Scientist: The target is the FAD assembly factor SdhE from Sterolibacterium: MNMNPPVLSPGRLRWHSRRALLELDLVLERFWQRQEQDGKPLDDEQAQILGELLQLEDHDLWDMLCGRQAVADPRWQALVATLAKV

The starting nanobody, numbered sequentially along its chain, is: QVQLVESGGGLVQAGGSLRLSCAVSGRTDSTKEMGWFRQAPGKEREFVAGIRWLTGTTYVADSAKGRFTISRDNAKNSVYLQMDSLKPEDTALYYCAASRRLSPLGTMTESRVDYWGQGTQVTVSS

In silico complex, binder last:
């Protein structure tokens, strides 16, 4: 890694979107299906935020999506809201 | 396993600066966050600053905001804490910390830390 945030490829992000928790795996798969349908790639900021969210353990990320846990990082709020609606 | 070795602590007058270093060795591919905690005598260990390893995103505790900066050097596998405008209340044993789990709380939490250094003493005289 260098001092600048890395640009995460869509392929790597989609790979890390596969989850053991079924409900979460399905949400992330629906997200990627919508991305494909829209044809608009994630911008660099969105890719960084998704990359951070995908580093959370399944239950931490799922608790945010379902509203059991507050979204403490304001940078995450918009993407978590998007994922919660897919 | 991950090993963490802190350096750069010492005695400094109020208003001065110090730079702490944490050399990281061993298996680092699973590390999600690194940071610094400190423990003053008679107090519980508290979060100071952290860095998310994937993105380089940093967080600094309110007590250190504007005065402390965390950074990393990937080539040297090291994390740094630049401490400026030091105050006597910054006197503490400073620990480097690493976690294999990203905290959902926007800061590192002590209970999720997997690896600790031995600590380096910072003493700020008035």

Colleague: All structures and binding effects here are model predictions, so experiments might show something different.

Scientist: What does Leu54Trp+Leu102Tyr do to the nanobody?

Colleague: Leu54 in CDR2 rests against target Leu8, Gly51 and Gln55, and Leu102 in CDR3 against target Glu52, Gln55, Leu56 and Trp76. The variant ranks far lower than the start, with no reliable binding pose. Aromatic rings may be too bulky at one or both sites.

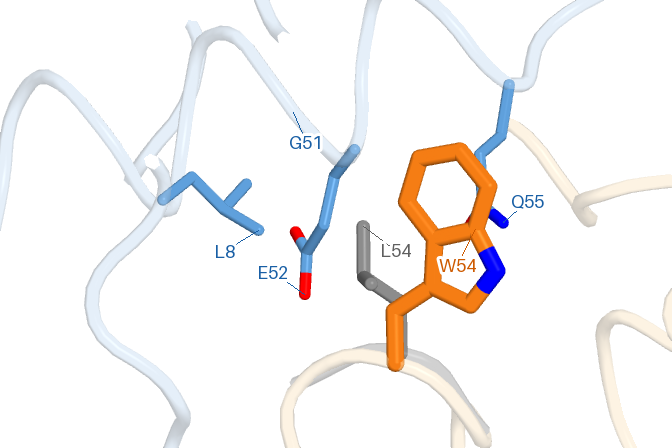
Leu54Trp overlaid on the earlier pose near target Leu8, Gly51 and Gln55, with the old side chain gray, the new one orange and target residues blue. These views use one predicted model apiece and draw its polar contacts as dashes; only those that persist from model to model count as bonds in the text.

Scientist: And Leu102Tyr+Pro104Met?

Colleague: Alongside the same leucine, this replaces CDR3's Pro104, which lies against target Asp60. Predicted affinity decreases sharply, and the placement is uncertain. Tyr102 is common to both variants, making it a suspect, though it never appears alone.

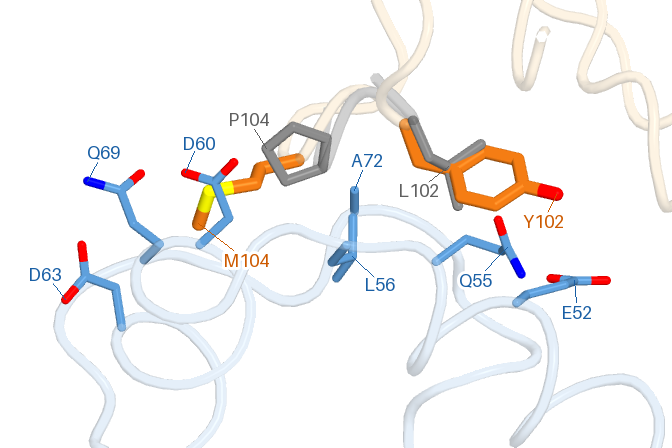
Leu102Tyr+Pro104Met near target Glu52, Gln55, Leu56 and Asp60.

Scientist: What about Arg52Lys+Glu110Val?

Colleague: Arg52 in CDR2 forms salt bridges with target Glu52 and Asp73, touches target Trp76 and sits near the target's like-charged Arg75. Glu110 in CDR3 has no steady contact. This variant ranks higher and becomes the parent sequence.

Lys52 keeps the bridge to target Asp73 but only packs against target Glu52. Binder Thr57 trades its hydrogen bond to target Glu52 for contact with target Arg75, and binder Asn77 reaches target Met1. Lysine may fit this mixed-charge patch more easily, but either substitution could be responsible.

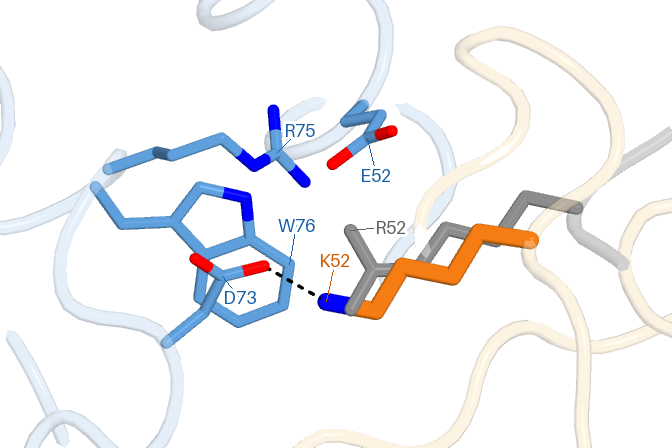
Arg52Lys beside target Glu52, Asp73, Arg75 and Trp76.

Scientist: How does Met34Leu+Gly106Phe+Ser111Glu compare with that parent?

Colleague: Met34 in CDR1 grazes target Met3. In CDR3, Gly106 grazes target Ala72, and Ser111 has no lasting partner. The variant is far inferior by the score and has no dependable pose. Such sparse contacts don't explain the loss.

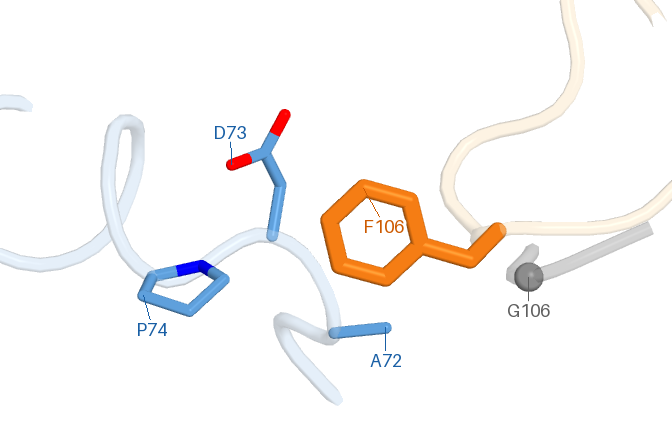
Gly106Phe near target Ala72, Asp73 and Pro74.

Scientist: What happens with Leu54Asn+Tyr59Arg+Arg101Ala?

Colleague: Leu54 now nestles among target Pro6, Leu8, Gly51, Glu52 and Gln55. Tyr59 in CDR2 has no stable contact, while Arg101 in CDR3 leans on target Glu57. Predicted affinity decreases greatly, leaving the new contacts unclear. Polar asparagine may be a poor match for the partly hydrophobic patch that leucine covers.

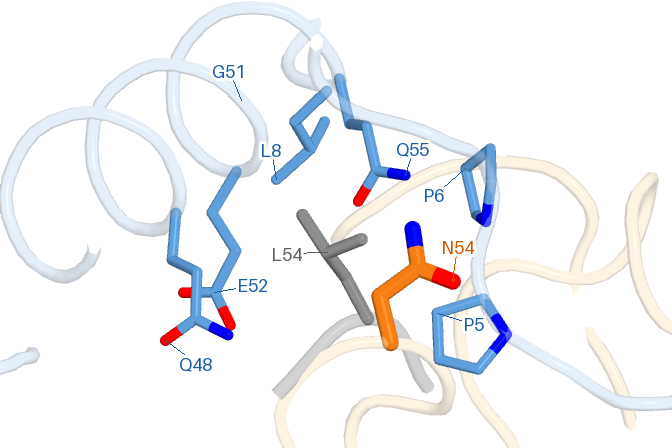
Leu54Asn overlaid on the parent pose near target Pro6, Leu8, Gly51 and Gln55.

Scientist: And Leu105Pro+Arg112Gly, both in CDR3?

Colleague: Leu105 brushes target Gln69 and Ala72, and Arg112 forms a salt bridge with target Asp60. The pair ranks much lower, without a convincing pose. Glycine cannot make that bridge, and either substitution could alter the loop's shape.

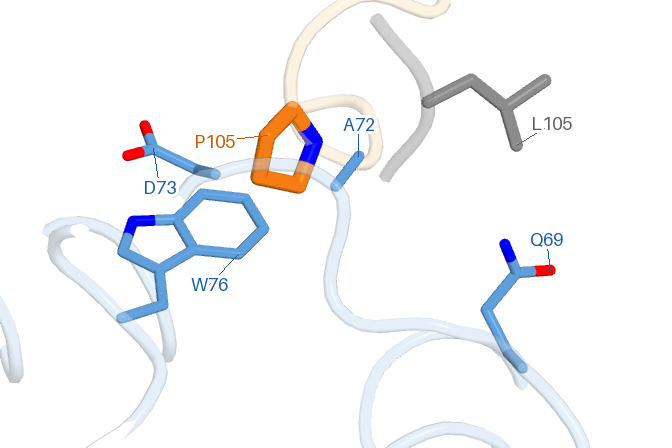
Leu105Pro overlaid on the parent pose near target Gln69 and Ala72.

Scientist: How about Lys32Asn+Leu105Trp?

Colleague: Lys32 in CDR1 lies against target Gln55, while Leu105 makes only those light contacts. By the score, this is far inferior to the parent sequence, and its binding mode is unresolved. Asparagine may be too short to preserve the packing, or tryptophan too large for its site.

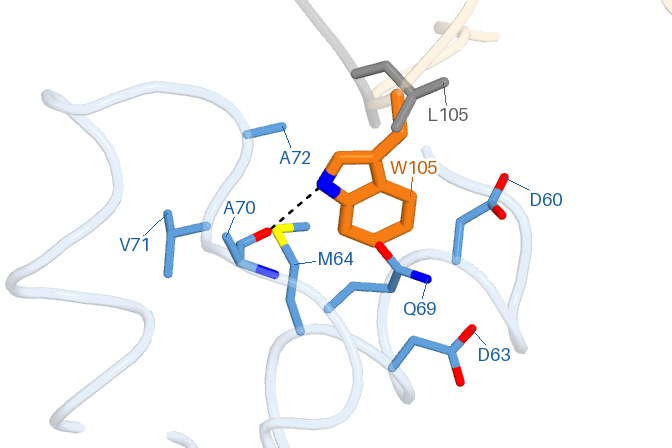
Leu105Trp near target Met64, Gln69 and Ala72.

Scientist: What does Leu105Met+Arg112Tyr give?

Colleague: It replaces the leucine near target Gln69 and Ala72 and the arginine paired with target Asp60. There is a large decrease in predicted affinity, and no trustworthy pose. Methionine is a fairly mild replacement for leucine, so the lost positive charge seems the likelier cause.

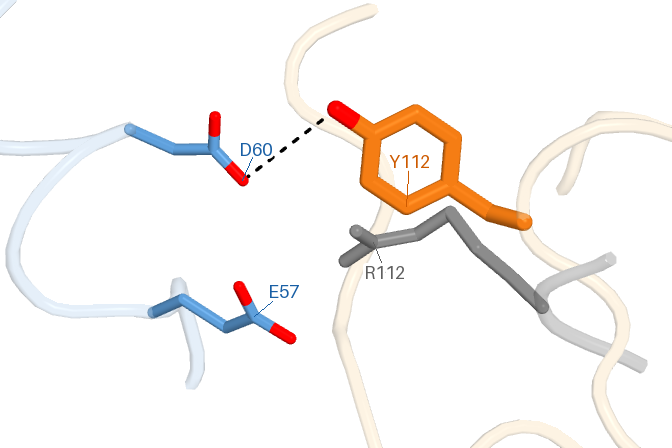
Arg112Tyr beside target Glu57 and Asp60.

Scientist: And Tyr59Lys+Arg112Tyr?

Colleague: Tyr59 has no steady partner, and Arg112 again starts out bridged to target Asp60. This ranks far lower too, with the nanobody's position in doubt. If the missing bridge is the problem, a positive charge added in CDR2 does not appear to compensate.

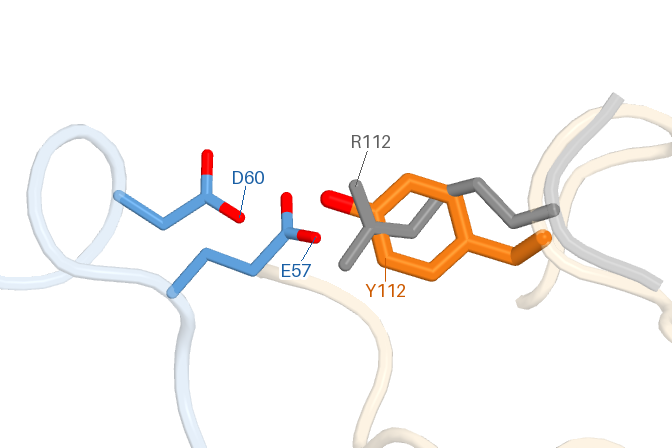
Arg112Tyr overlaid on the parent pose beside target Glu57 and Asp60.

Scientist: What comes of Gly26Trp+Lys52Leu+Pro104Ile?

Colleague: Gly26 in CDR1 skims target Met1, Lys52 pairs with target Asp73, and Pro104 sits against target Leu56 and Asp60. Predicted affinity decreases steeply, and no clear pose emerges. Leucine cannot form lysine's salt bridge, which may matter, although added bulk at 26 or a looser backbone at 104 could also contribute.

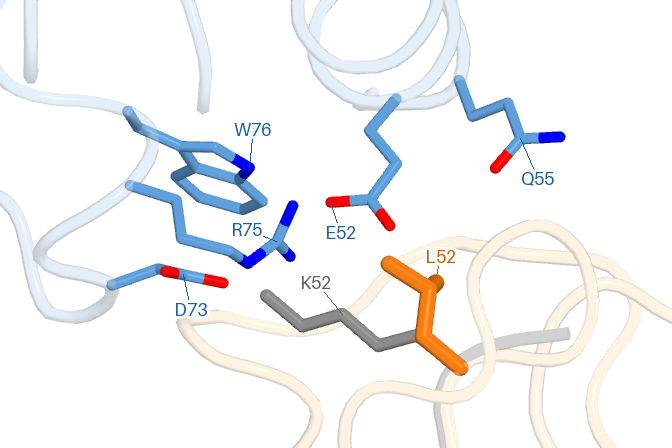
Lys52Leu overlaid on the parent pose near target Glu52, Asp73 and Arg75.

Scientist: How does Lys32Leu+Trp53Met+Pro104Phe fare?

Colleague: Lys32 contacts target Gln55, and Pro104 meets target Leu56 and Asp60. Trp53 in CDR2 lies against target Met3 and hydrogen-bonds to its backbone. The variant is much inferior by the score, with no reliable interface. Methionine lacks tryptophan's broad ring and its hydrogen-bond donor, so the hold on the target's N-terminus may suffer, but the three effects cannot be separated.

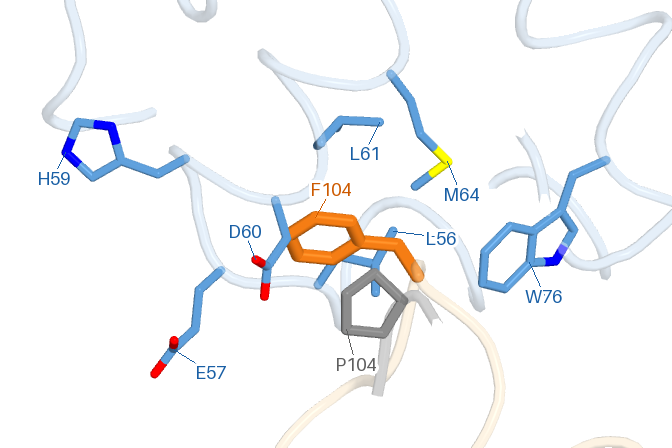
Pro104Phe overlaid on the parent pose near target Leu56, Asp60 and Met64.

Scientist: What about Thr28Ser+Leu102Glu+Arg112Lys?

Colleague: Thr28 in CDR1 touches target Met1, Leu102 sits among target Glu52, Gln55, Leu56 and Trp76, and Arg112 pairs with target Asp60. It ranks far lower and cannot be placed with confidence. A carboxylate at 102 probably suits neither the hydrophobic neighbors nor target Glu52. That leaves open whether lysine could serve at 112.

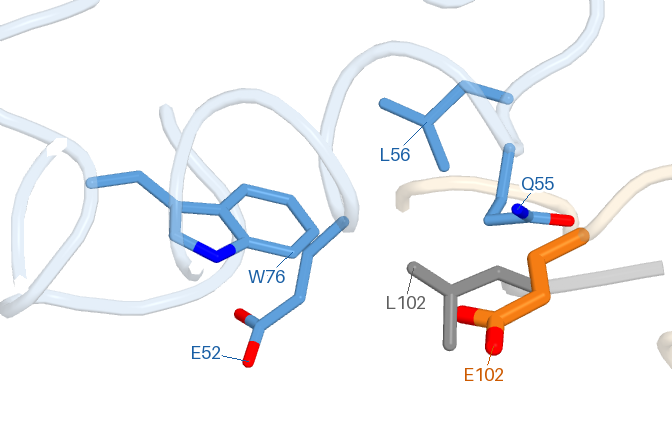
Leu102Glu among target Glu52, Gln55, Leu56 and Trp76.

Scientist: And Gly26Val+Ser103Phe?

Colleague: Gly26 only just reaches target Met1, and Ser103 in CDR3 brushes target Leu56 and Trp76. Predicted affinity decreases greatly, and the pose is uncertain. Those faint contacts explain little, though larger side chains might crowd or distort the loops.

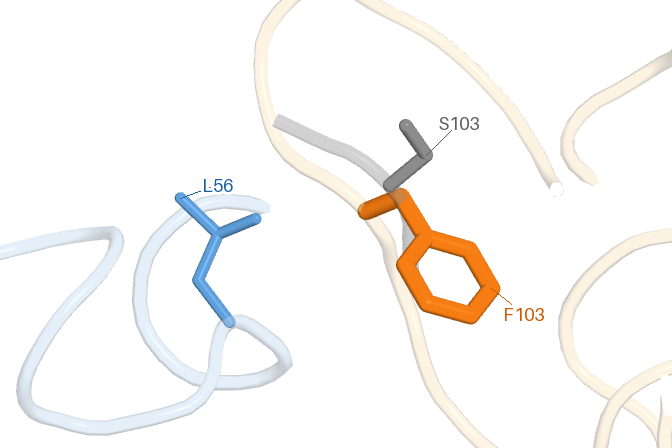
Ser103Phe overlaid on the parent pose beside target Leu56.

Scientist: What happens with Ser99Ala+Gly106Phe+Thr107Gln?

Colleague: All lie in CDR3, where Gly106 grazes target Ala72 and the other two have no steady contact. The variant is far superior by the score and becomes the parent sequence.

Phe106 now rests against target Asp73, while Ala99 and Gln107 still lack partners. Binder Leu102 gains a backbone-to-backbone hydrogen bond with target Gln55 but loses its packing against target Leu56. Binder Thr28 picks up target Met3, binder Asn77 leaves target Met1, and binder Arg101 comes near the target's like-charged Arg19.

The ring's added surface and a resettled loop may explain the gain. Yet Gly106Phe also appears in the much lower-ranked variant with Met34Leu+Ser111Glu, so the accompanying substitutions seem to matter, and it cannot take sole credit.

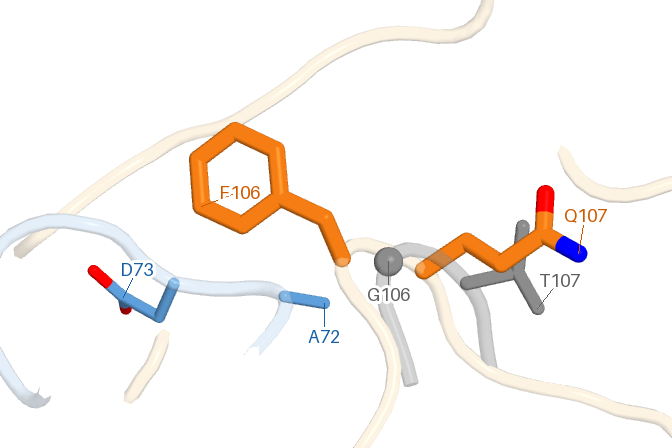
Gly106Phe+Thr107Gln near target Ala72 and Asp73.

Scientist: How does Lys32Ser+Ser103Met do on that parent?

Colleague: Lys32 still lies against target Gln55, and Ser103 lightly touches target Leu56 and Trp76. The pair ranks much lower, with no dependable pose. As in earlier variants at these positions, the cause could be shortening residue 32, enlarging residue 103, or both.

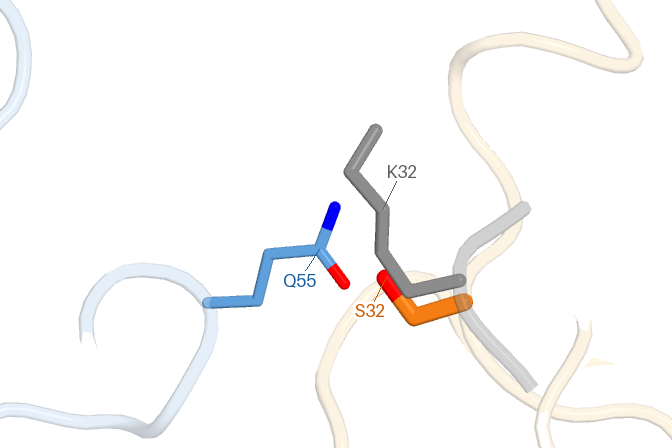
Lys32Ser beside target Gln55.

Scientist: And Ala99Ser+Leu105Gly+Phe106Gly?

Colleague: Ala99 has no stable contact, Leu105 skims target Gln69 and Ala72, and Phe106 lies on target Asp73. Predicted affinity decreases sharply, and the new contacts are unresolved. Two adjacent glycines remove packing surface and may make CDR3 too flexible. Because Leu105 changes too, this does not isolate the two reversions.

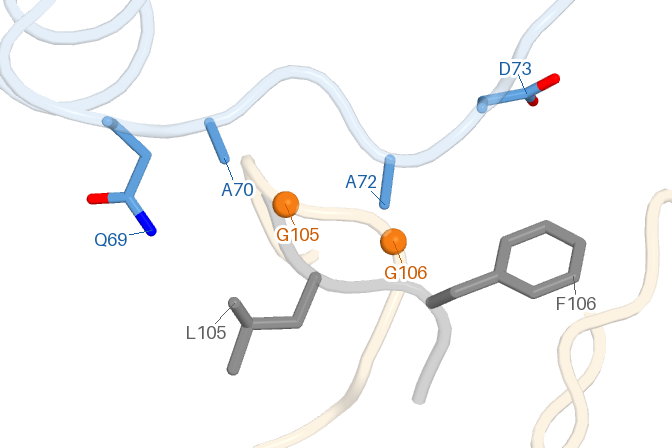
Leu105Gly+Phe106Gly near target Gln69, Ala72 and Asp73.

Scientist: Which design is best overall?

Colleague: The one carrying Arg52Lys+Ser99Ala+Gly106Phe+Thr107Gln+Glu110Val. It ranks far higher than the start, and its interface is confidently predicted: QVQLVESGGGLVQAGGSLRLSCAVSGRTDSTKEMGWFRQAPGKEREFVAGIKWLTGTTYVADSAKGRFTISRDNAKNSVYLQMDSLKPEDTALYYCAAARRLSPLFQMTVSRVDYWGQGTQVTVSS

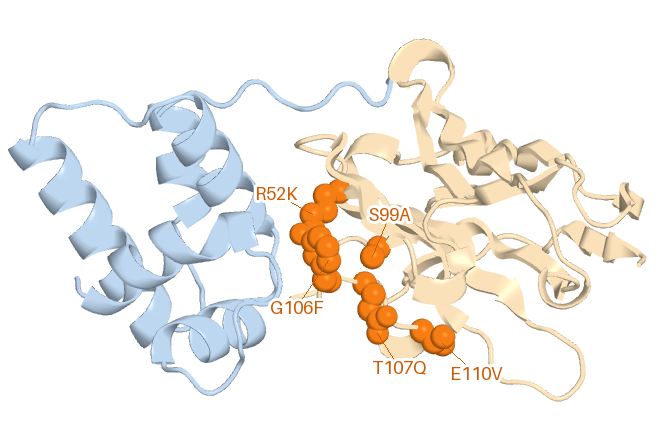
The final complex, with the target pale blue, the binder pale orange and side chains that differ from the start as orange spheres.

Scientist: So what does this target want from a binder?

Colleague: The predictions favor leucine-sized hydrophobic side chains at binder positions 54 and 102, packed around target Glu52 and Gln55. They also favor positive partners for two target aspartates: Lys52 for Asp73 and Arg112 for Asp60. In CDR3, compact Pro104 meets target Leu56 and Asp60, and aromatic Phe106, accompanied by Ala99 and Gln107, meets target Asp73. Binder Lys32 reaches target Gln55, binder Thr55 hydrogen-bonds to target Glu52, and binder Trp53 joins framework Asn74 and Asn77 in hydrogen-bonding to the backbone of target Met3.

The predictions disfavor variants that remove those salt bridges, put aromatic or polar residues at 54 or 102, shorten Lys32, enlarge residues 26, 103 or 104, or replace Leu105. Even lightly contacting loop positions deserve caution. Since every variant combines substitutions, each of these preferences is an inference.